Designing an antibody Fv against L-rhamnose mutarotase

Our target is L-rhamnose mutarotase from Alphaproteobacteria: MGDLGLHVSGFVLRVRPGKTEEYKRRHAEIWPEMLRALRASGVVSYDIFLNEPNRMVFGHLFRRHALDPNVPEDPVIIRWRGYMADVLEMAGDQPLREPLEHVFHMEFDTGVHPDAVRDA

We start from this Fv, numbered sequentially along each chain: VH: QVQLVESGGGLVKPGGSLRLSCAASGFTFSKNPMNWVRQAPGKGLEWVGRIFNKTLSYTTDHAAPVKGRFAISRDDSENTLYLQMNSLKTEDTAVYYCTTYLLIITEDDIRYTAVWGQGTMVTVSS VL: DIQMTQSPSSLSASVGDRVTITCRAGQSIFGTLNWYQQKPGKAPKLLIYAASDLVSGVPSRFSGSGSGTDFTLTISSLQREDFATYYCQQWFEGRSFGGGTKVEIK

Computed backbone of the complex, before any changes:
């Protein structure tokens, strides 16, 4: 993972009481411009897991490169943050975000891609 | 090809009930939220309601004028969306459309496209 | 339901004119707004997604702008095929439509 040029991130956000269904609905109708912004920022994959009893969502994503702190945020990200503010617990104008420590990695060589069809 | 086909419209008296169907093909129906939209003759578009997929436990929401009278359901094994209309009123007279959005991801673009059926006419009249 | 006030309700314009249609939401919707074109007897066609994102295959003379509560659809140079009724639709909470704007060619 480290020598493959991929950068892994893990974090936790907290959903406001009574808002877990709305959180899920908004991701089911994710903005295409959010997906374009994520892809442009180098995101390769992104999973979000919900622990509903504790109203926690866990983000797990890979990027092709580390984020450059000197590059301004995409305006779409700022709009998404405002859009989600009534669903997520906030620290000021940002979601209250707890980064997670990466403690284990395992990778097997699969050689199989979902989009690859073996030629006949 | 992606297609939505509504059926079940007709004439019904006020206070009556009617069930509309929407047959879907050409996309993964079970993954997509589905919507009902209506248009009274000579009038504008009015969102009726939507139903989410199994991941969101088929939750629904409705516009205020129909809440409690209309119910949306789906049968993913038959690729069919339903609208059960009860306690019908003359103001429910409209063409009813089913519609959805498909997320299209290519190397060059990421976008939604909208899919609409042809509509089915419901007339509520004495 | 979020109230969507669309104006004008109708307008007449000549081919080549710049046409502007507005939509006002009763609360902030952060840009969660679509624009549709509907011709008589046809299902609506999506033109603009999320306030400003032009749908593929839609002519570049169409553009959308705005955020928060005030949104605009602009047709920079009206063509004969643009005779239609135009609707905004919010999707912040529910999916309510504006009342529509009928564009008539002089």
């Amino acid at each position: 993972m480290g020598d493959l040029g991929l950068h892994v991130s893990g974090f936790v956000l907290r959903v406001r009481p009574g808002k877990t269904e709305e959180y899920k609905r908004r991701h089911a109708e994710i903005w295409p411009e959010m997906l374009r912004a994520l892809r442009a920022s180098g995101v390769v994959s992104y999973d979000i897991f919900l622990n509903e009893p504790n109203r926690m969502v866990f983000g797990h994503l890979f990027r092709r490169h580390a984020l450059d702190p000197n590059v301004p945020e995409d305006p779409v990200i700022i709009r998404w943050r405002g859009y989600m503010a009534d669903v997520l617990e906030m620290a000021g104008d940002q979601p209250l975000r707890e980064p997670l420590e990466h403690v284990f990695h395992m990778e097997f060589d699969t050689g199989v891609h979902p989009d690859a069809v073996r030629d006949a | 090809q992606v297609q939505l086909v509504e059926s079940g419209g007709g004439l019904v008296k006020p206070g009556g009930s009617l069930r509309l169907s929407c047959a879907a093909s050409g996309f993964t129906f079970s993954k997509n939220p589905m919507n009902w939209v209506r248009q009274a003759p000579g009038k504008g578009l009015e969102w009726v309601g939507r139903i989410f997929n199994k991941t969101l436990s088929y939750t629904t929401d409705h516009a205020a004028p129909v809440k409690g009278r209309f119910a949306i359901s789906r049968d993913d094994s038959e690729n069919t969306l339903y609208l059960q209309m009860n306690s019908l009123k003359t103001e429910d007279t409209a063409v009813y459309y089913c519609t959805t959005y498909l997320l299209i991801i290519t190397e060059d673009d990421i976008r939604y496209t909208a899919v609409w059926g042809q509509g089915t006419m419901v007339t509520v009249s004495s | 339901d979020i109230q969507m006030t669309q104006s004008p309700s109708s307008l007449s314009a000549s081919v080549g004119d710049r046409v502007t249609i507005t939509c006002r939401a009763g609360q902030s919707i952060f840009g969660t707004l679509n624009w549709y074109q509907q011709k008589p007897g046809k299902a609506p066609k999506l033109l603009i997604y999320a306030a400003s994102d032009l749908v593929s295959g839609v002519p570049s003379r169409f553009s959308g702008s705005g955020s928060g509560t005030d949104f605009t659809l602009t047709i920079s140079s009206l063509q004969r095929e643009d005779f239609a009724t135009y609707y905004c639709q919010q999707w912040f909470e529910g999916r309510s439509f504006g009342g529509g704007t009928k564009v008539e060619i002089k």

Every structure and binding effect here is computed rather than measured.

(1) We begin with VH T106L/D109R, in CDR-H3. T106 makes a backbone hydrogen bond to target R39, while D109 only grazes target R36 and R39. This candidate is a far poorer predicted binder, so the starting design remains the incumbent, our best so far. No reliable pose emerges. Putting an arginine beside the target's arginines may cause repulsion, but we cannot separate the two substitutions.

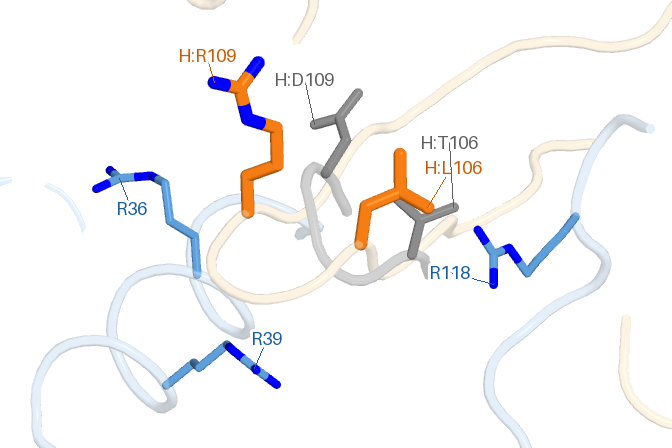
VH T106L/D109R near target R36, R39 and R118, with old side chains in gray, new ones in orange and target residues in blue. These views use one predicted model apiece and draw its polar contacts as dashes; a bond that most other predictions lack is treated as absent in the text.

(2) Next comes VL F30Q, in CDR-L1, where the phenylalanine rests against target G82 and Y83. The substitution is predicted to weaken binding greatly, and we keep the incumbent. The Fv cannot be placed with confidence. Presumably a flexible, polar glutamine is a poor replacement for a flat ring lying over a glycine and a tyrosine.

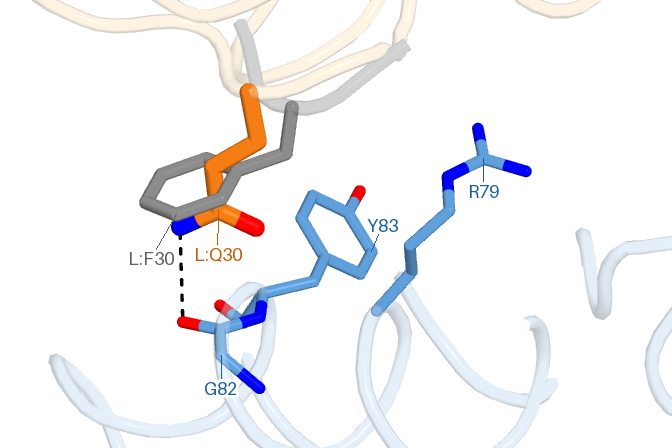
VL F30Q with target R79, G82 and Y83.

(3) VL Y49Q changes a framework tyrosine that leans on target P32. This candidate is a better predicted binder and becomes the incumbent. Q49 only brushes the proline, while VL W91 gains contact with target E29. Perhaps removing the bulky ring lets the neighboring interface settle more comfortably.

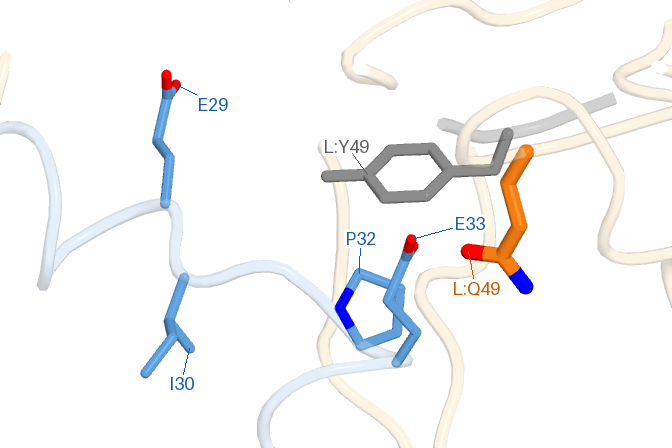
VL Y49Q with target E29, I30, P32 and E33.

(4) With Y49Q carried forward, VL F92Y adds a hydroxyl to a CDR-L3 ring that sits against target Y83. Predicted binding is about the same, and the incumbent stays. The tyrosine keeps that packing and adds a hydrogen bond to target D86. Such a bond may only repay the cost of taking both partners away from water.

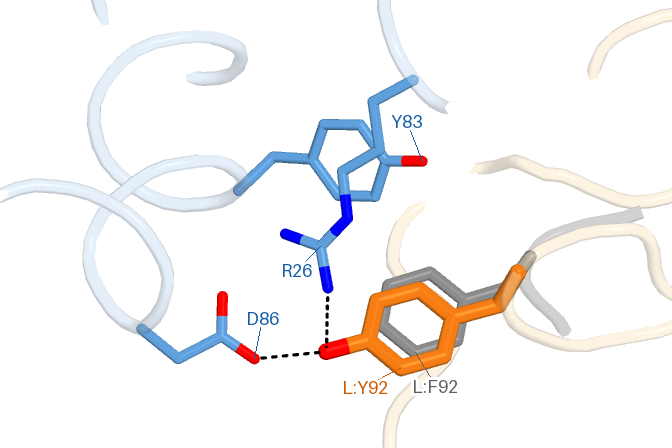
VL F92Y with target R26, Y83 and D86.

(5) Now consider VH Y112R/VL F92Y. Y112, in CDR-H3, hydrogen-bonds to the backbone of target I30 and lies against target P32, while F92 meets target Y83. The pair leaves the predicted stability of the complex essentially unchanged and is not kept. R112 preserves the tyrosine's contacts and also reaches target E29. VL Y92 again bonds to target D86, but VL W91 loses its contact with E29. Arginine's length and flat, hydrogen-bonding tip seem able to stand in for tyrosine here.

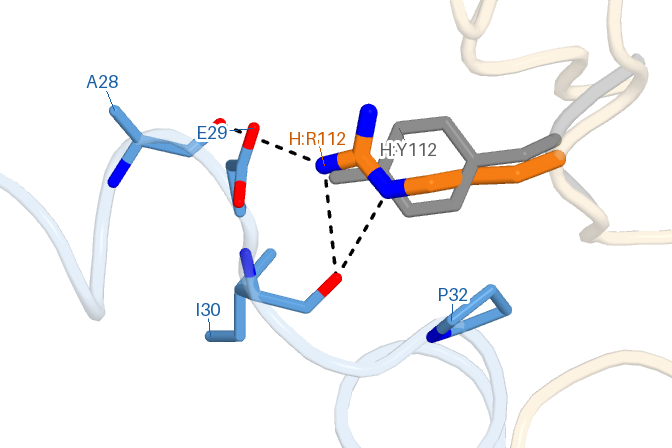
VH Y112R with target A28, E29, I30 and P32.

(6) VH L103I/Y112F reshapes a CDR-H3 leucine touching target L35 and removes the hydroxyl from the tyrosine at target I30 and P32. We get a comparable predicted binder, so the incumbent holds. I103 touches both L35 and P32, and F112 stays on P32 without the bond to I30. VH R50 and F52 gain packing against target E29, and F52 against target A28, while VL W91 loses E29. The added packing may offset the missing hydrogen bond.

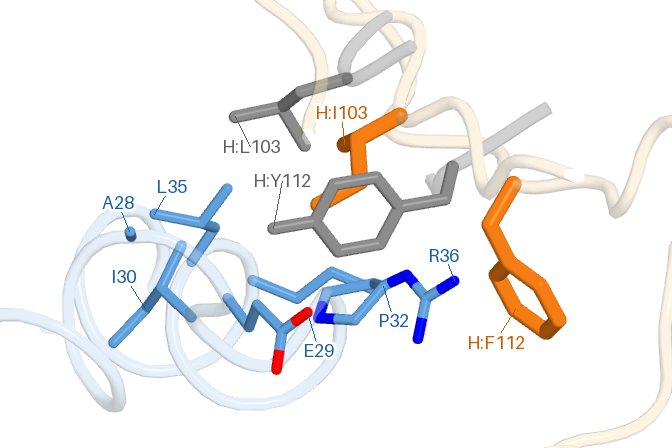
VH L103I/Y112F with target residues including I30, P32 and L35.

(7) VH T106Y returns to the threonine with the backbone hydrogen bond to target R39. It is predicted to destabilize the complex, and we leave it behind. Y106 finds no lasting contact with the target, and VL W91 loses target E29. A backbone bond can still depend on the side chain, and the larger residue may shift this part of the loop.

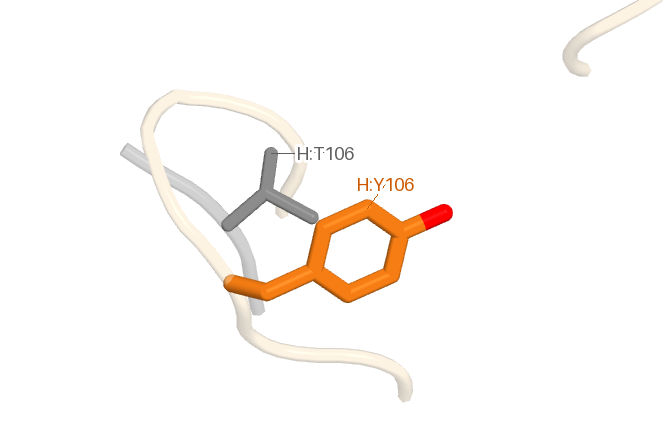
VH T106Y, with no target residue near enough to be drawn.

(8) VL F30W/R95N alters the ring on target G82 and Y83, together with a CDR-L3 arginine that forms a salt bridge with target E29. Predicted binding hardly moves, and neither substitution is carried forward. W30 covers the same patch, whereas N95 makes no steady contact. The larger ring might compensate for the lost bridge, but neither substitution is tested alone.

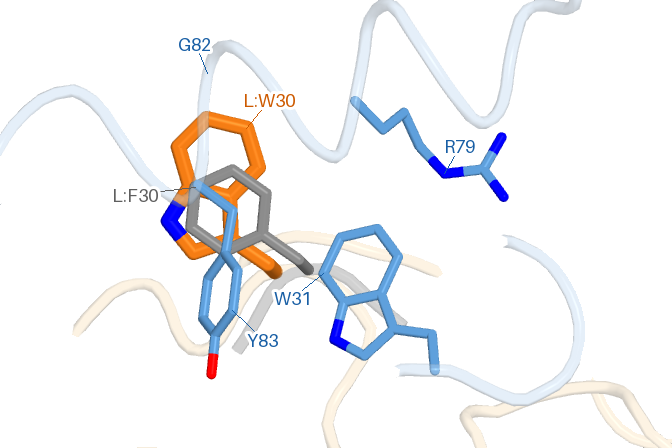
VL F30W with target W31, R79, G82 and Y83.

(9) In VH L56I/VL G31T, the CDR-H2 leucine lies along target K24 and R25, and the CDR-L1 glycine has no consistent partner. Together the substitutions are predicted to strengthen binding, giving us a new incumbent. I56 keeps the leucine's contacts, T31 lightly touches target W31, E33 and R79, and VH T55 gains a backbone hydrogen bond to K24. Both new side chains branch close to the backbone and may steady their loops, though the credit belongs to the pair.

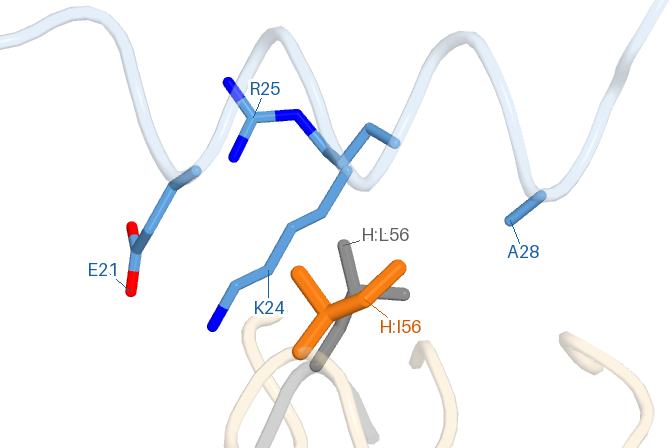
VH L56I with target E21, K24, R25 and A28.

(10) On this background we revisit VL F92Y, at the ring against target Y83. The candidate is neither a better nor a poorer predicted binder, so F92 stays. The hydrogen bond to target D86 reappears and the Y83 packing persists, while VH T55 loses its bond to target K24. Again the hydroxyl seems to bring no net benefit.

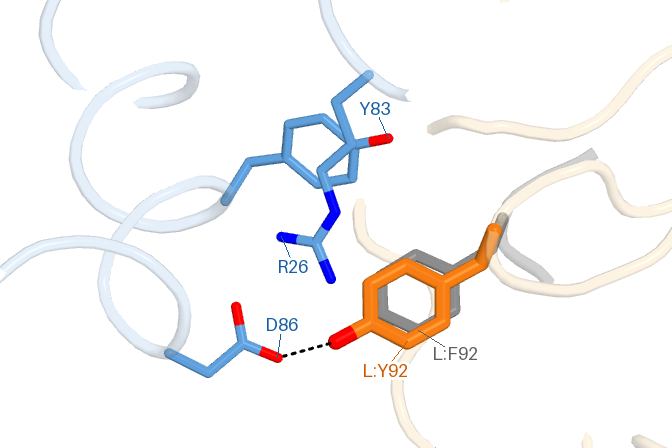
VL F92Y beside target R26, Y83 and D86.

(11) VH Y112L puts an aliphatic side chain where tyrosine engages target I30 and P32. The result is a poorer predicted binder, and the incumbent stands. L112 still touches P32 but cannot supply the bond to I30. VH F52 gains contact with target E29, and VH L103 and I110 with P32. Meanwhile VH T55, VL F30 and VL W91 lose target K24, W31 and E29, respectively. Since arginine and phenylalanine are tolerated here, albeit with second substitutions, reach and a flat surface may matter more than the hydrogen bond alone.

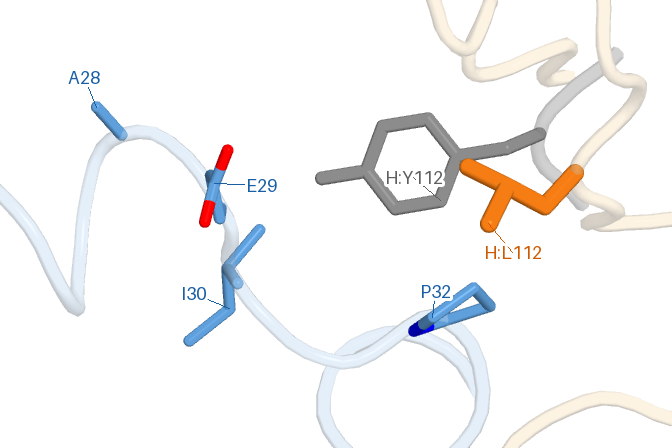
VH Y112L with target A28, E29, I30 and P32.

(12) We turn to VH I110R/VL D53E. I110, in CDR-H3, nestles against target L35, R36 and R39 and makes a backbone hydrogen bond to R36. D53, in CDR-L2, forms a salt bridge with R36 while sitting near the like charge of target E33. The pair is predicted to destabilize the complex severely and is dropped. There is no trustworthy pose to inspect. A positive charge replacing a hydrophobic residue among arginines is a plausible cause, but the longer acid may contribute too.

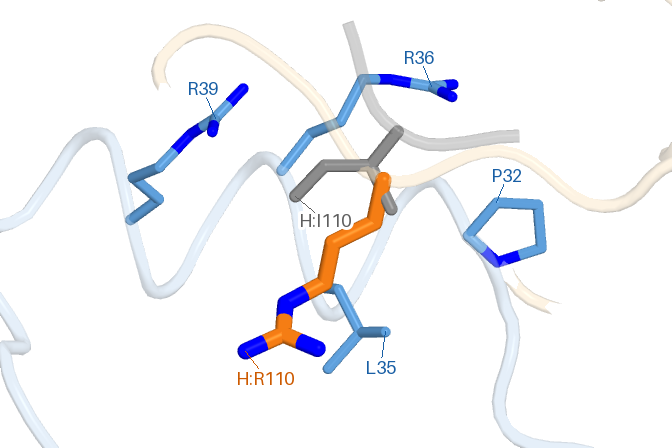
VH I110R, laid onto the incumbent's pose, with target P32, L35, R36 and R39.

(13) VH T59Y enlarges a CDR-H2 residue that just skims target E21 and R25. Binding is predicted to stay much as it is, and we retain the threonine. Y59 has no stable target contact, although VH F52 picks up target E29. This position probably lies too near the rim to matter much.

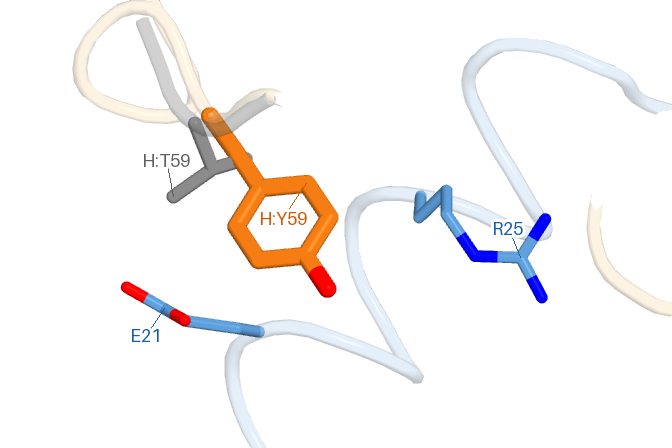
VH T59Y with target E21 and R25.

(14) VH R111Y replaces a CDR-H3 arginine that makes only glancing contact with target P32. This substitution is predicted to stabilize the complex, and the candidate takes over as incumbent. Y111 touches P32 just as lightly, so the contacts do not explain the gain. Removing a positive charge near target R36 is one possibility, and a change in loop shape is another.

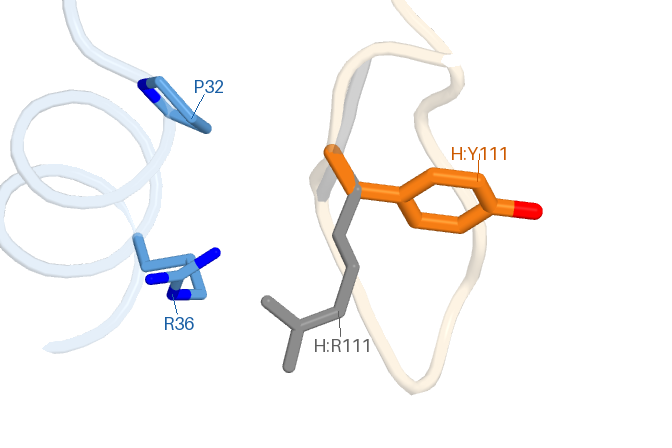
VH R111Y with target P32 and R36.

(15) VL R95L swaps the arginine paired with target E29 for leucine. It is predicted to weaken binding, so the arginine stays. L95 has no steady partner on the target, and VH R50 now sits close to the like charge of target R25. Losing the salt bridge probably costs something, although the asparagine in candidate 8 suggests that the cost depends on the replacement or on what accompanies it.

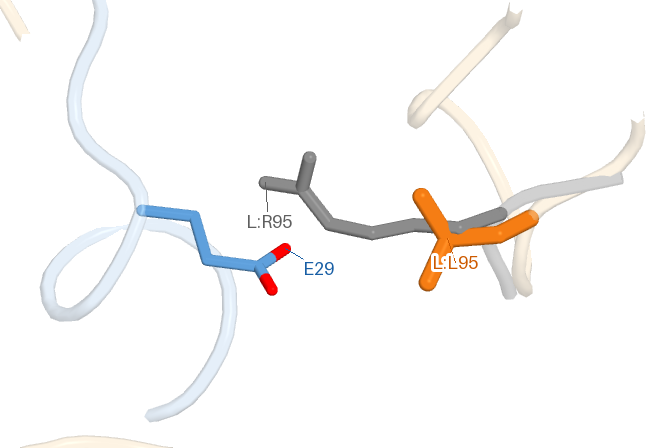
VL R95L with target E29.

The best design overall is candidate 14, which carries VH L56I/R111Y and VL G31T/Y49Q. It is a far better predicted binder than the starting Fv, and its interface is modelled with moderate confidence.

Here is its sequence: VH: QVQLVESGGGLVKPGGSLRLSCAASGFTFSKNPMNWVRQAPGKGLEWVGRIFNKTISYTTDHAAPVKGRFAISRDDSENTLYLQMNSLKTEDTAVYYCTTYLLIITEDDIYYTAVWGQGTMVTVSS VL: DIQMTQSPSSLSASVGDRVTITCRAGQSIFTTLNWYQQKPGKAPKLLIQAASDLVSGVPSRFSGSGSGTDFTLTISSLQREDFATYYCQQWFEGRSFGGGTKVEIK

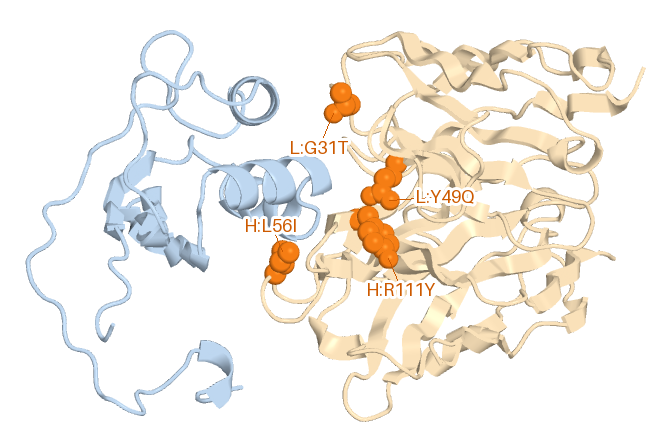
The whole final complex, with the target in pale blue, the binder in pale orange and side chains that differ from the start as orange spheres.

So what does this target want from a binder? The predictions favor aromatic rings at VL 30, 91 and 92, around target W31, G82 and Y83, and a long side chain with a flat end at VH 112, against target P32. They favor keeping the hydrophobic packing of VH L103 and I110 at target L35, and of VH F52 and I56 around target R25, with threonine at VH 106 preserving the backbone bond to target R39. In the best model, charges are largely complementary: VH R50 and VL R95 meet target E29, while VH D109 and VL D53 meet target R36.

The predicted gains come around these anchors, from glutamine at VL 49, tyrosine at VH 111, and VH I56 together with VL T31. The predictions argue against glutamine at VL 30, tyrosine at VH 106, and leucine at VH 112 or VL 95. More tentatively, because the evidence comes from paired substitutions, they also argue against new arginines facing target R36 and R39.